User: The target is a bacterial peptidase M17 leucyl aminopeptidase domain protein.

Target sequence: MPIFRLAPLAACLFSSLFTLNVFADTPQTSFPSPHGMTVTVKQIGPVTQTTDLQIITLLKHNPQGDQYIEAMQDFNDKQGGLLQALRERGEFIGELGETFLYTPPGQSITPRQVLLIGVGDEKNLSLESLRLAGRIAIREAVRLNAHHVSFAPTLRDQGSSVIEVGAGDAAVVEEGLLAYDTEKRLQAQGLAPAFDIQEWVIEAGPKYYQSVNTQIDRAIQQVSLTLQKKGTEPYVAASKK

Starting minibinder: MKIFKRFEDDDGYTIEHVEYDVDDEWILFSQRVLDKDGKLITEISMYIRKEDIEKNIVIDDDGKKYYKTGNKLFPIED

The predicted pose of the binder on its target:
């Protein structure tokens, strides 16, 4: 038996499989960001993401009926309807600035903990609502000692098209990075304990992955320029200026 | 972070009421639930602009203060 035929095929297959593994299963793109936190756009959903803290923004509960589709439907169903039950019982309504932290039931989903962040009524939804969610997300991640943080899909999986997906994710990241800079400045002054978020994942579906990548890259570049202008100035309370 | 009240509920969970002065603009009120091993299992919280706090303070008949949002009352330090 010619060893040449078998050996070249086996080597090519191993090389091909290794190359395919680089491109397959979970496409992602990572960006460096200020203070050393990696921002990663990843084609994954909140049911299967392995993370310390899974963050999900939610519209305010609609007594006439909430909508969950695709990733949000899967997220609720895999937890036995827990998300919808919390909202119907009034335990988490989704008011702007409201949060709810919990440990997922049993082996229902892979995140260690989930943080729900309310963005309020869809009628009042704006980029500013999402900027607040980004600020909350990062400050909560620090307060909860989460080194690995993931941010859920857009409000489209809740039936809202008011905010364009990439623009919404960019707003979240911009404000989250500004909040992280404030946190690092407080730490440098000894006003907060030292802590580093190592990675912040932005979860994106296949339809939006490319647009989200482009807009996140741009958002990080804009924040980086803003922070270069600030330099290492200490945090100054507004009432002291 | 300030835990200003801690007690056990009837089911043996520890309940903590928390106030956190986030920065010049924001304050957090929260209620935490811990299991018997001290593991934080749930937390409900509300980020509030400091300028808006006084608009939504309610006081019960015993003089206890709460921040009201929707149908929820977040205990605050008396």
């Amino acid at each position: 038996m010619p060893i040449f035929r078998l050996a070249p095929l086996a080597a090519c297959l191993f090389s091909s499989l290794f190359t395919l593994n680089v491109f397959a299963d979970t496409p992602q793109t990572s960006f460096p960001s200020p203070h050393g936190m990696t921002v990663t756009v990843k084609q994954i959903g909140p049911v299967t993401q392995t993370t310390d803290l899974q963050i999900i923004t939610l519209l305010k509960h609609n007594p006439q009926g909430d909508q969950y589709i695709e990733a949000m439907q899967d997220f609720n169903d895999k937890q036995g309807g827990l998300l919808q039950a919390l909202r119907e019982r009034g335990e988490f309504i989704g008011e702007l600035g409201e949060t709810f932290l919990y440990t997922p039931p049993g082996q229902s989903i892979t995140p260690r903990q989930v943080l729900l962040i309310g963005v309020g009524d869809e009628k009042n939804l704006s980029l500013e609502s999402l900027r607040l969610a980004g600020r909350i997300a990062i400050r909560e991640a620090v307060r909860l000692n989460a080194h690995h943080v993931s941010f859920a899909p857009t409000l489209r999986d809740q039936g809202s098209s008011v905010i364009e997906v990439g623009a919404g994710d960019a707003a979240v990241v911009e404000e989250g990075l500004l909040a992280y800079d404030t946190e690092k400045r407080l730490q440098a002054q000894g006003l907060a304990p030292a802590f580093d978020i190592q990675e912040w994942v932005i979860e994106a579906g296949p339809k939006y992955y490319q647009s989200v990548n482009t807009q996140i890259d741009r958002a990080i570049q804009q924040v980086s320029l803003t922070l270069q202008k600030k330099g290492t100035e200490p945090y100054v309370a507004a009432s002291k200026k | 972070m300030k835990i200003f009240k801690r007690f056990e509920d009837d089911d043996g969970y520890t309940i903590e009421h928390v106030e956190y002065d986030v920065d010049d603009e924001w304050i957090l009120f929260s209620q935490r639930v811990l299991d018997k091993d001290g593991k934080l299992i749930t937390e409900i919280s509300m980020y509030i602009r400091k300028e808006d706090i006084e608009k939504n303070i309610v006081i019960d008949d015993d003089g206890k203060k709460y921040y009201k949002t929707g149908n929820k009352l977040f205990p605050i330090e008396d």

Expert: All structures and effects here are computed predictions, and none is confirmed by experiment.

User: What does the binder substitution Y47F do in the first round?

Expert: It is predicted to weaken binding greatly. In the starting design, binder Tyr47 pairs its backbone with target Gly97, rests against Thr99, Ile136 and Glu140, and hydrogen-bonds to Glu140. With phenylalanine, the binder cannot be placed reliably. Only the hydroxyl is removed, which suggests that its bond to Glu140 is an important anchor. The starting design remains the parent sequence.

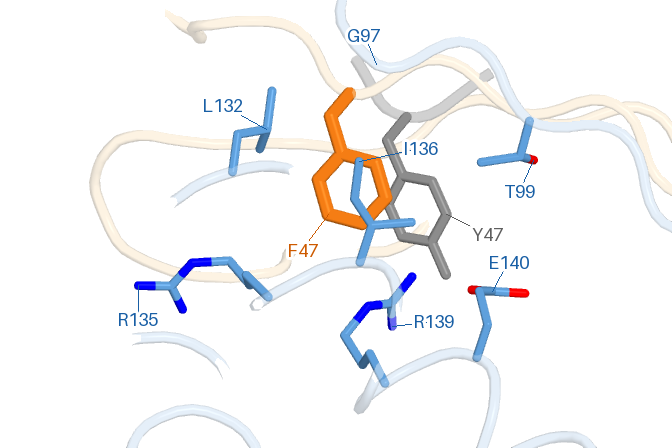
Y47F near target Gly97, Thr99, Ile136 and Glu140, with the old side chain gray, the new one orange and target residues blue. Here and below, any dashes link polar atoms that lie close in one sampled model; the description keeps to bonds found in a majority of the models.

User: What about I44H?

Expert: This substitution is predicted to strengthen binding. Binder Ile44 lies against target Phe100. Histidine keeps that contact, leans on Glu98, and hydrogen-bonds to Glu98 and the Glu91 backbone, so its flat shape, its polarity or both may help. Elsewhere, binder Thr42 meets target Phe100, and binder Leu40 eases away from target Leu101. Binder Lys72 loses its salt bridge to target Glu98 and moves its hydrogen bond from the backbone of Glu91 to that of Gly90. I44H enters the parent sequence.

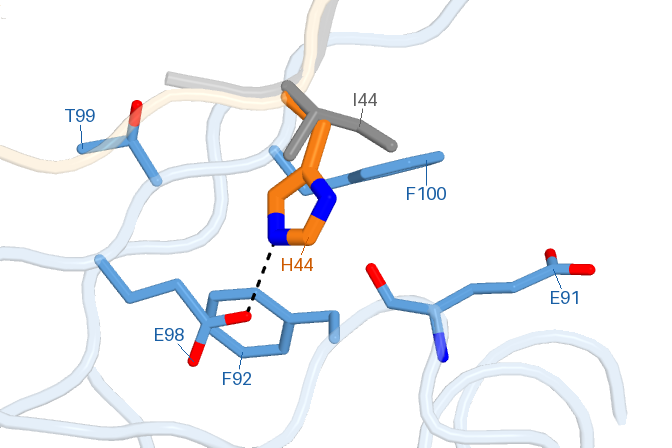
I44H beside target Glu91, Glu98 and Phe100.

User: How does Y20F compare with that parent sequence?

Expert: Predicted binding is essentially unchanged. Binder Tyr20, on the second strand, touches and hydrogen-bonds to target Arg143, whereas phenylalanine makes no lasting target contact. This hydrogen bond appears dispensable, but removing it brings no gain, so Tyr20 stays.

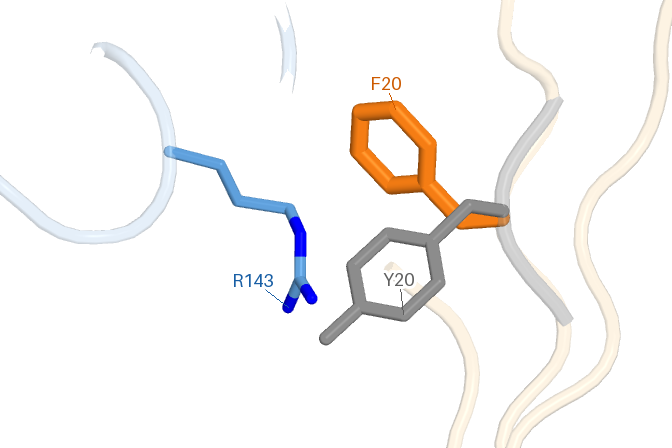
Y20F and target Arg143.

User: And L40F?

Expert: It leaves predicted binding about level. Binder Leu40 sits in a loop and only grazes target Leu101. The larger phenylalanine makes fuller contact there, yet the extra hydrophobic packing seems to count for little. The parent sequence keeps leucine.

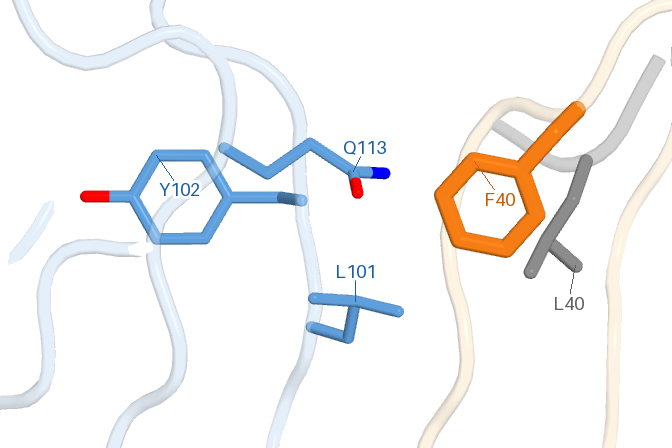
L40F with target Leu101, Tyr102 and Gln113.

User: What happens with K72N?

Expert: Binding is predicted to strengthen. Binder Lys72, on the seventh strand, hydrogen-bonds to the backbone of target Gly90, while asparagine bonds to target Glu98 instead. A short amide may be less costly to hold in place than a long, flexible lysine. K72N is carried forward alongside I44H.

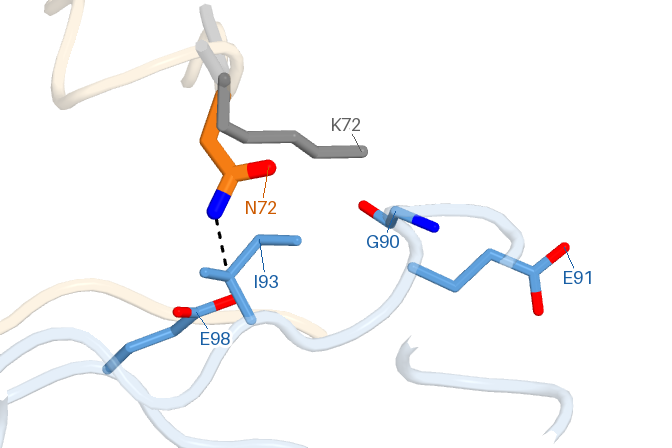
K72N among target Gly90, Glu91, Ile93 and Glu98.

User: What is the effect of E25D?

Expert: No real change in binding is predicted. Neither glutamate nor the shorter aspartate holds a contact with the target from this binder loop, and the charge is the same. Glu25 remains.

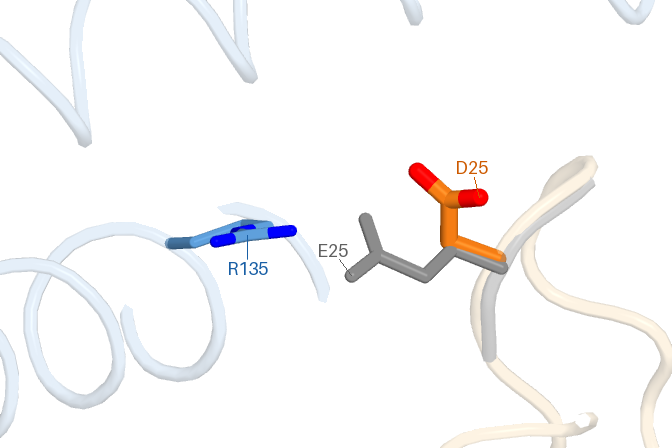
E25D shown with target Arg135.

User: How does E43R fare?

Expert: It is predicted to weaken binding. Binder Glu43, on the fourth strand, forms a salt bridge with target Arg143 but also sits near the negative Glu140. Arginine bridges to Glu140 instead and preserves the backbone pairing and packing with target Leu101. Binder Arg32 also no longer sits close to the similarly charged target Arg143. These seem like useful trades, so the result suggests that the bridge to Arg143 is worth more, or that the longer side chain fits less well. Glu43 is retained.

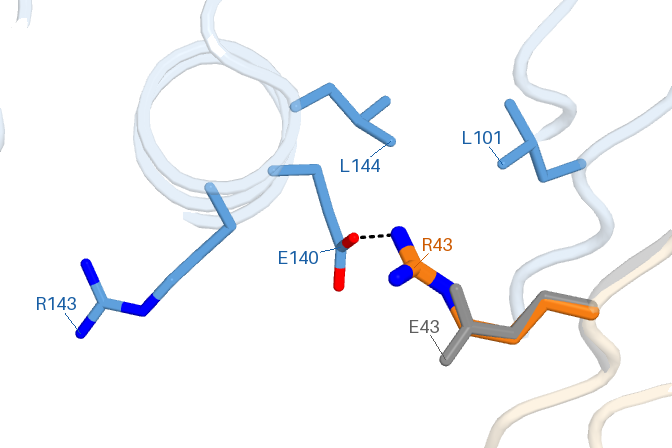
E43R near target Leu101, Glu140 and Arg143.

User: What does D24R do?

Expert: Modelled binding stays about the same. From its loop, binder Asp24 contacts target Ala237 and Ala238 and hydrogen-bonds to the Ala238 backbone. Arginine retains only the packing against Ala238, so neither that bond nor the negative charge looks essential. The parent sequence is unchanged.

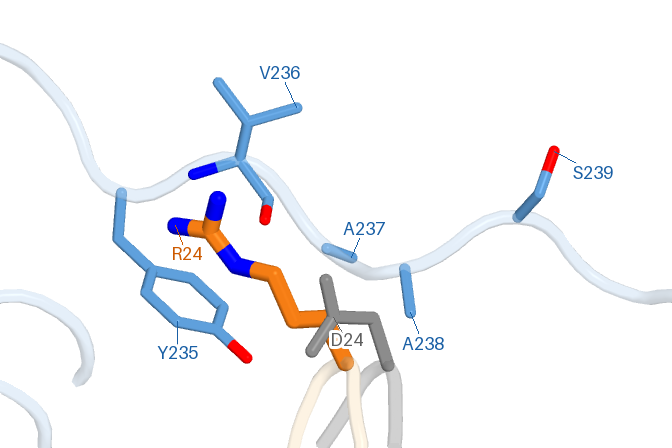
D24R alongside target Tyr235 through Ser239.

User: And a round with S45L?

Expert: This one is predicted to weaken binding sharply. Binder Ser45, within the fourth strand, pairs its backbone with target Thr99. Leucine keeps the pairing and adds side-chain contact with Thr99, while binder Asn72 switches its hydrogen bond from target Glu98 to the Gly90 backbone. A plausible reading is that there is little room here, and a bulky residue strains the surrounding fit. Leucine is not adopted.

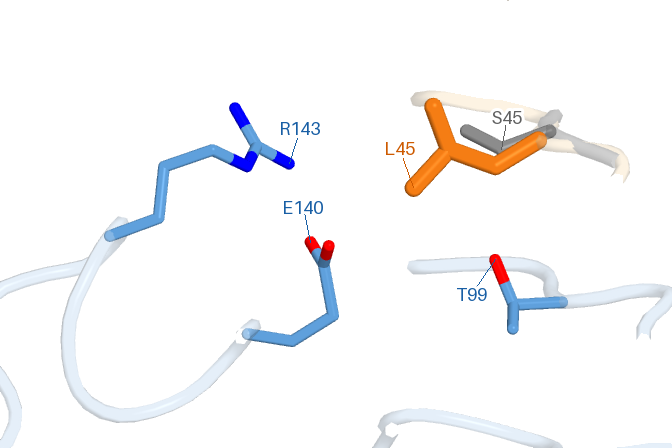
S45L with target Thr99, Glu140 and Arg143.

User: What comes of V22I?

Expert: The prediction shows no appreciable shift in binding. Binder Val22, on the second strand, just brushes target Arg139. Isoleucine reaches farther and settles against it, but the added contact brings no evident benefit, so valine stays.

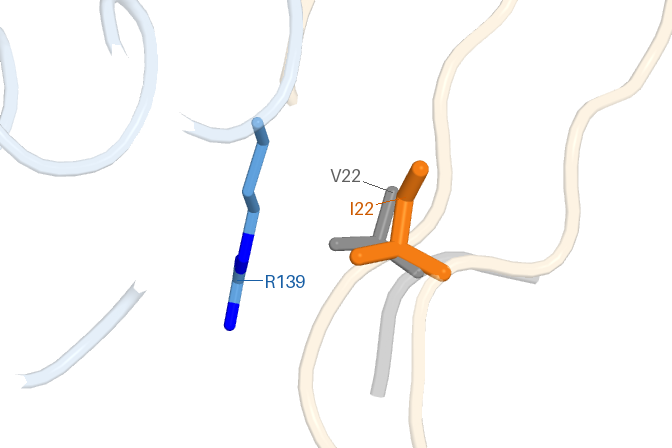
V22I next to target Arg139.

User: How about Y47R?

Expert: Binding is predicted to weaken severely. Binder Tyr47 fits against target Gly97, Thr99, Ile136 and Glu140, but the arginine variant yields no trustworthy bound arrangement. Arginine could in principle pair with Glu140, so a complementary charge is apparently not enough. Together with Y47F, this suggests that the site needs both the aromatic ring and the hydroxyl it positions. Tyr47 stays.

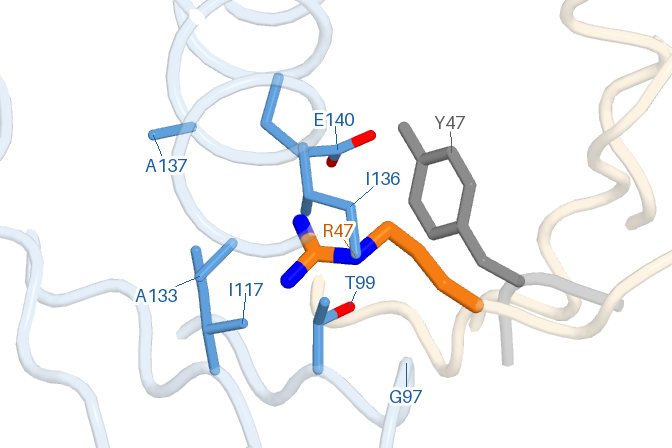
Y47R laid onto the pose of the parent sequence, near target Gly97, Thr99, Ile136 and Glu140.

User: What does I41V change?

Expert: Very little, as far as predicted binding goes. Binder Ile41, on the fourth strand, only skims target Leu101, Tyr102 and Thr103, and valine does likewise. Trimming such a loosely engaged side chain seems immaterial, and the parent sequence keeps isoleucine.

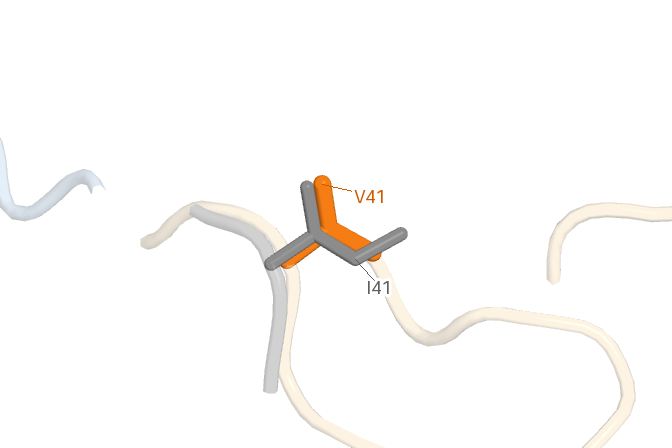
I41V, with no target residue close enough to be drawn.

User: And H44F?

Expert: Binding is expected to hold steady. Phenylalanine keeps the contact of binder His44 with target Phe100 but gives up those with Glu91 and Glu98, hydrogen bonds included. Binder Asn72 also loses its bond to target Glu98, and binder Tyr20 its packing with target Arg143. In exchange, binder Leu40 engages target Leu101 and Gln113, and binder Thr69 meets target Ile93. The advantage of histidine over isoleucine may therefore lie in its flat ring, or the new contacts may offset the lost bonds. His44 remains.

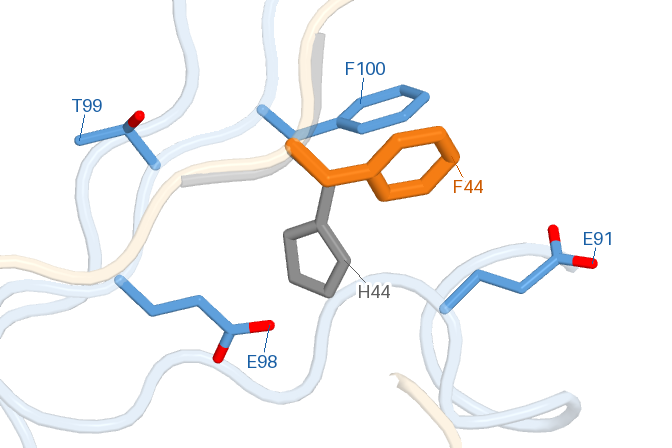
H44F beside target Glu91, Glu98 and Phe100.

User: What happens with V22E?

Expert: It is predicted to be roughly neutral for binding. Like valine, glutamate at binder position 22 makes only glancing contact with target Arg139, and no salt bridge forms despite the opposite charges. Binder Phe74 gains contact with target Glu98, to no clear effect. Val22 is kept.

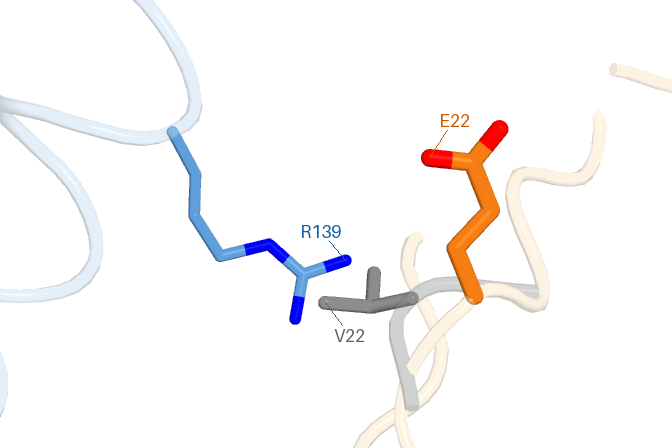
V22E and target Arg139.

User: How does S45G turn out?

Expert: It is predicted to strengthen binding. Glycine keeps the backbone pairing that binder Ser45 makes with target Thr99. Elsewhere, binder Met1 and Trp26 gain contact with target Arg143 and Arg135, respectively, and binder Arg32 no longer crowds the positive charge of Arg143. Given the result with leucine, removing the side chain may let the two surfaces settle together more comfortably. S45G joins the parent sequence.

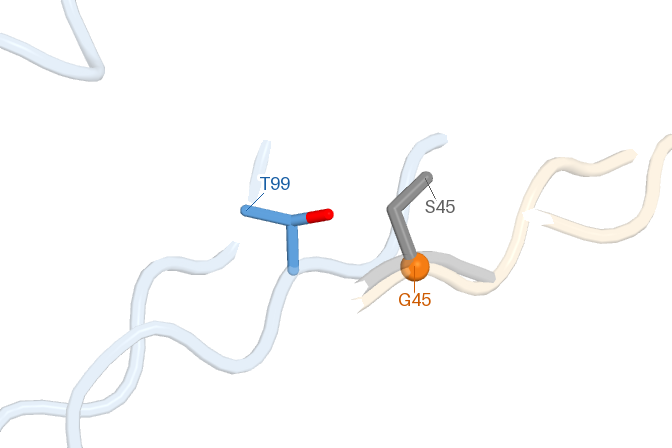
S45G opposite target Thr99.

User: Which design is best overall?

Expert: The one carrying I44H+S45G+K72N, a combination predicted to strengthen binding greatly over the start, with a confidently modelled interface.

Final sequence: MKIFKRFEDDDGYTIEHVEYDVDDEWILFSQRVLDKDGKLITEHGMYIRKEDIEKNIVIDDDGKKYYKTGNNLFPIED

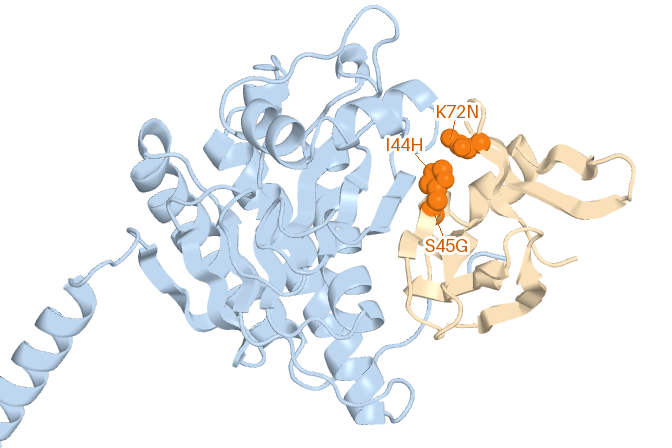
The whole final complex, with the target pale blue, the binder pale orange and I44H+S45G+K72N as orange spheres.

User: What does this target want from a binder?

Expert: The predictions favor a strand that pairs with the target's own, joining the backbones of binder positions 43, 45 and 47 to target Leu101, Thr99 and Gly97. Along it, they favor tyrosine at 47, reaching target Glu140, and glycine at 45, where space seems tight. Position 44 does better with a flat ring, histidine or phenylalanine, against target Phe100, and position 43 with glutamate facing target Arg143. Asparagine is preferred to lysine at 72, although its bond to target Glu98 is not among the final design's contacts.

The substitutions to avoid are phenylalanine or arginine at 47, a bulky residue such as leucine at 45, and arginine at 43. Binder positions 20, 22, 24, 25, 40 and 41 tolerate the substitutions tried, and adding contact at 22 or 40 does little for predicted binding.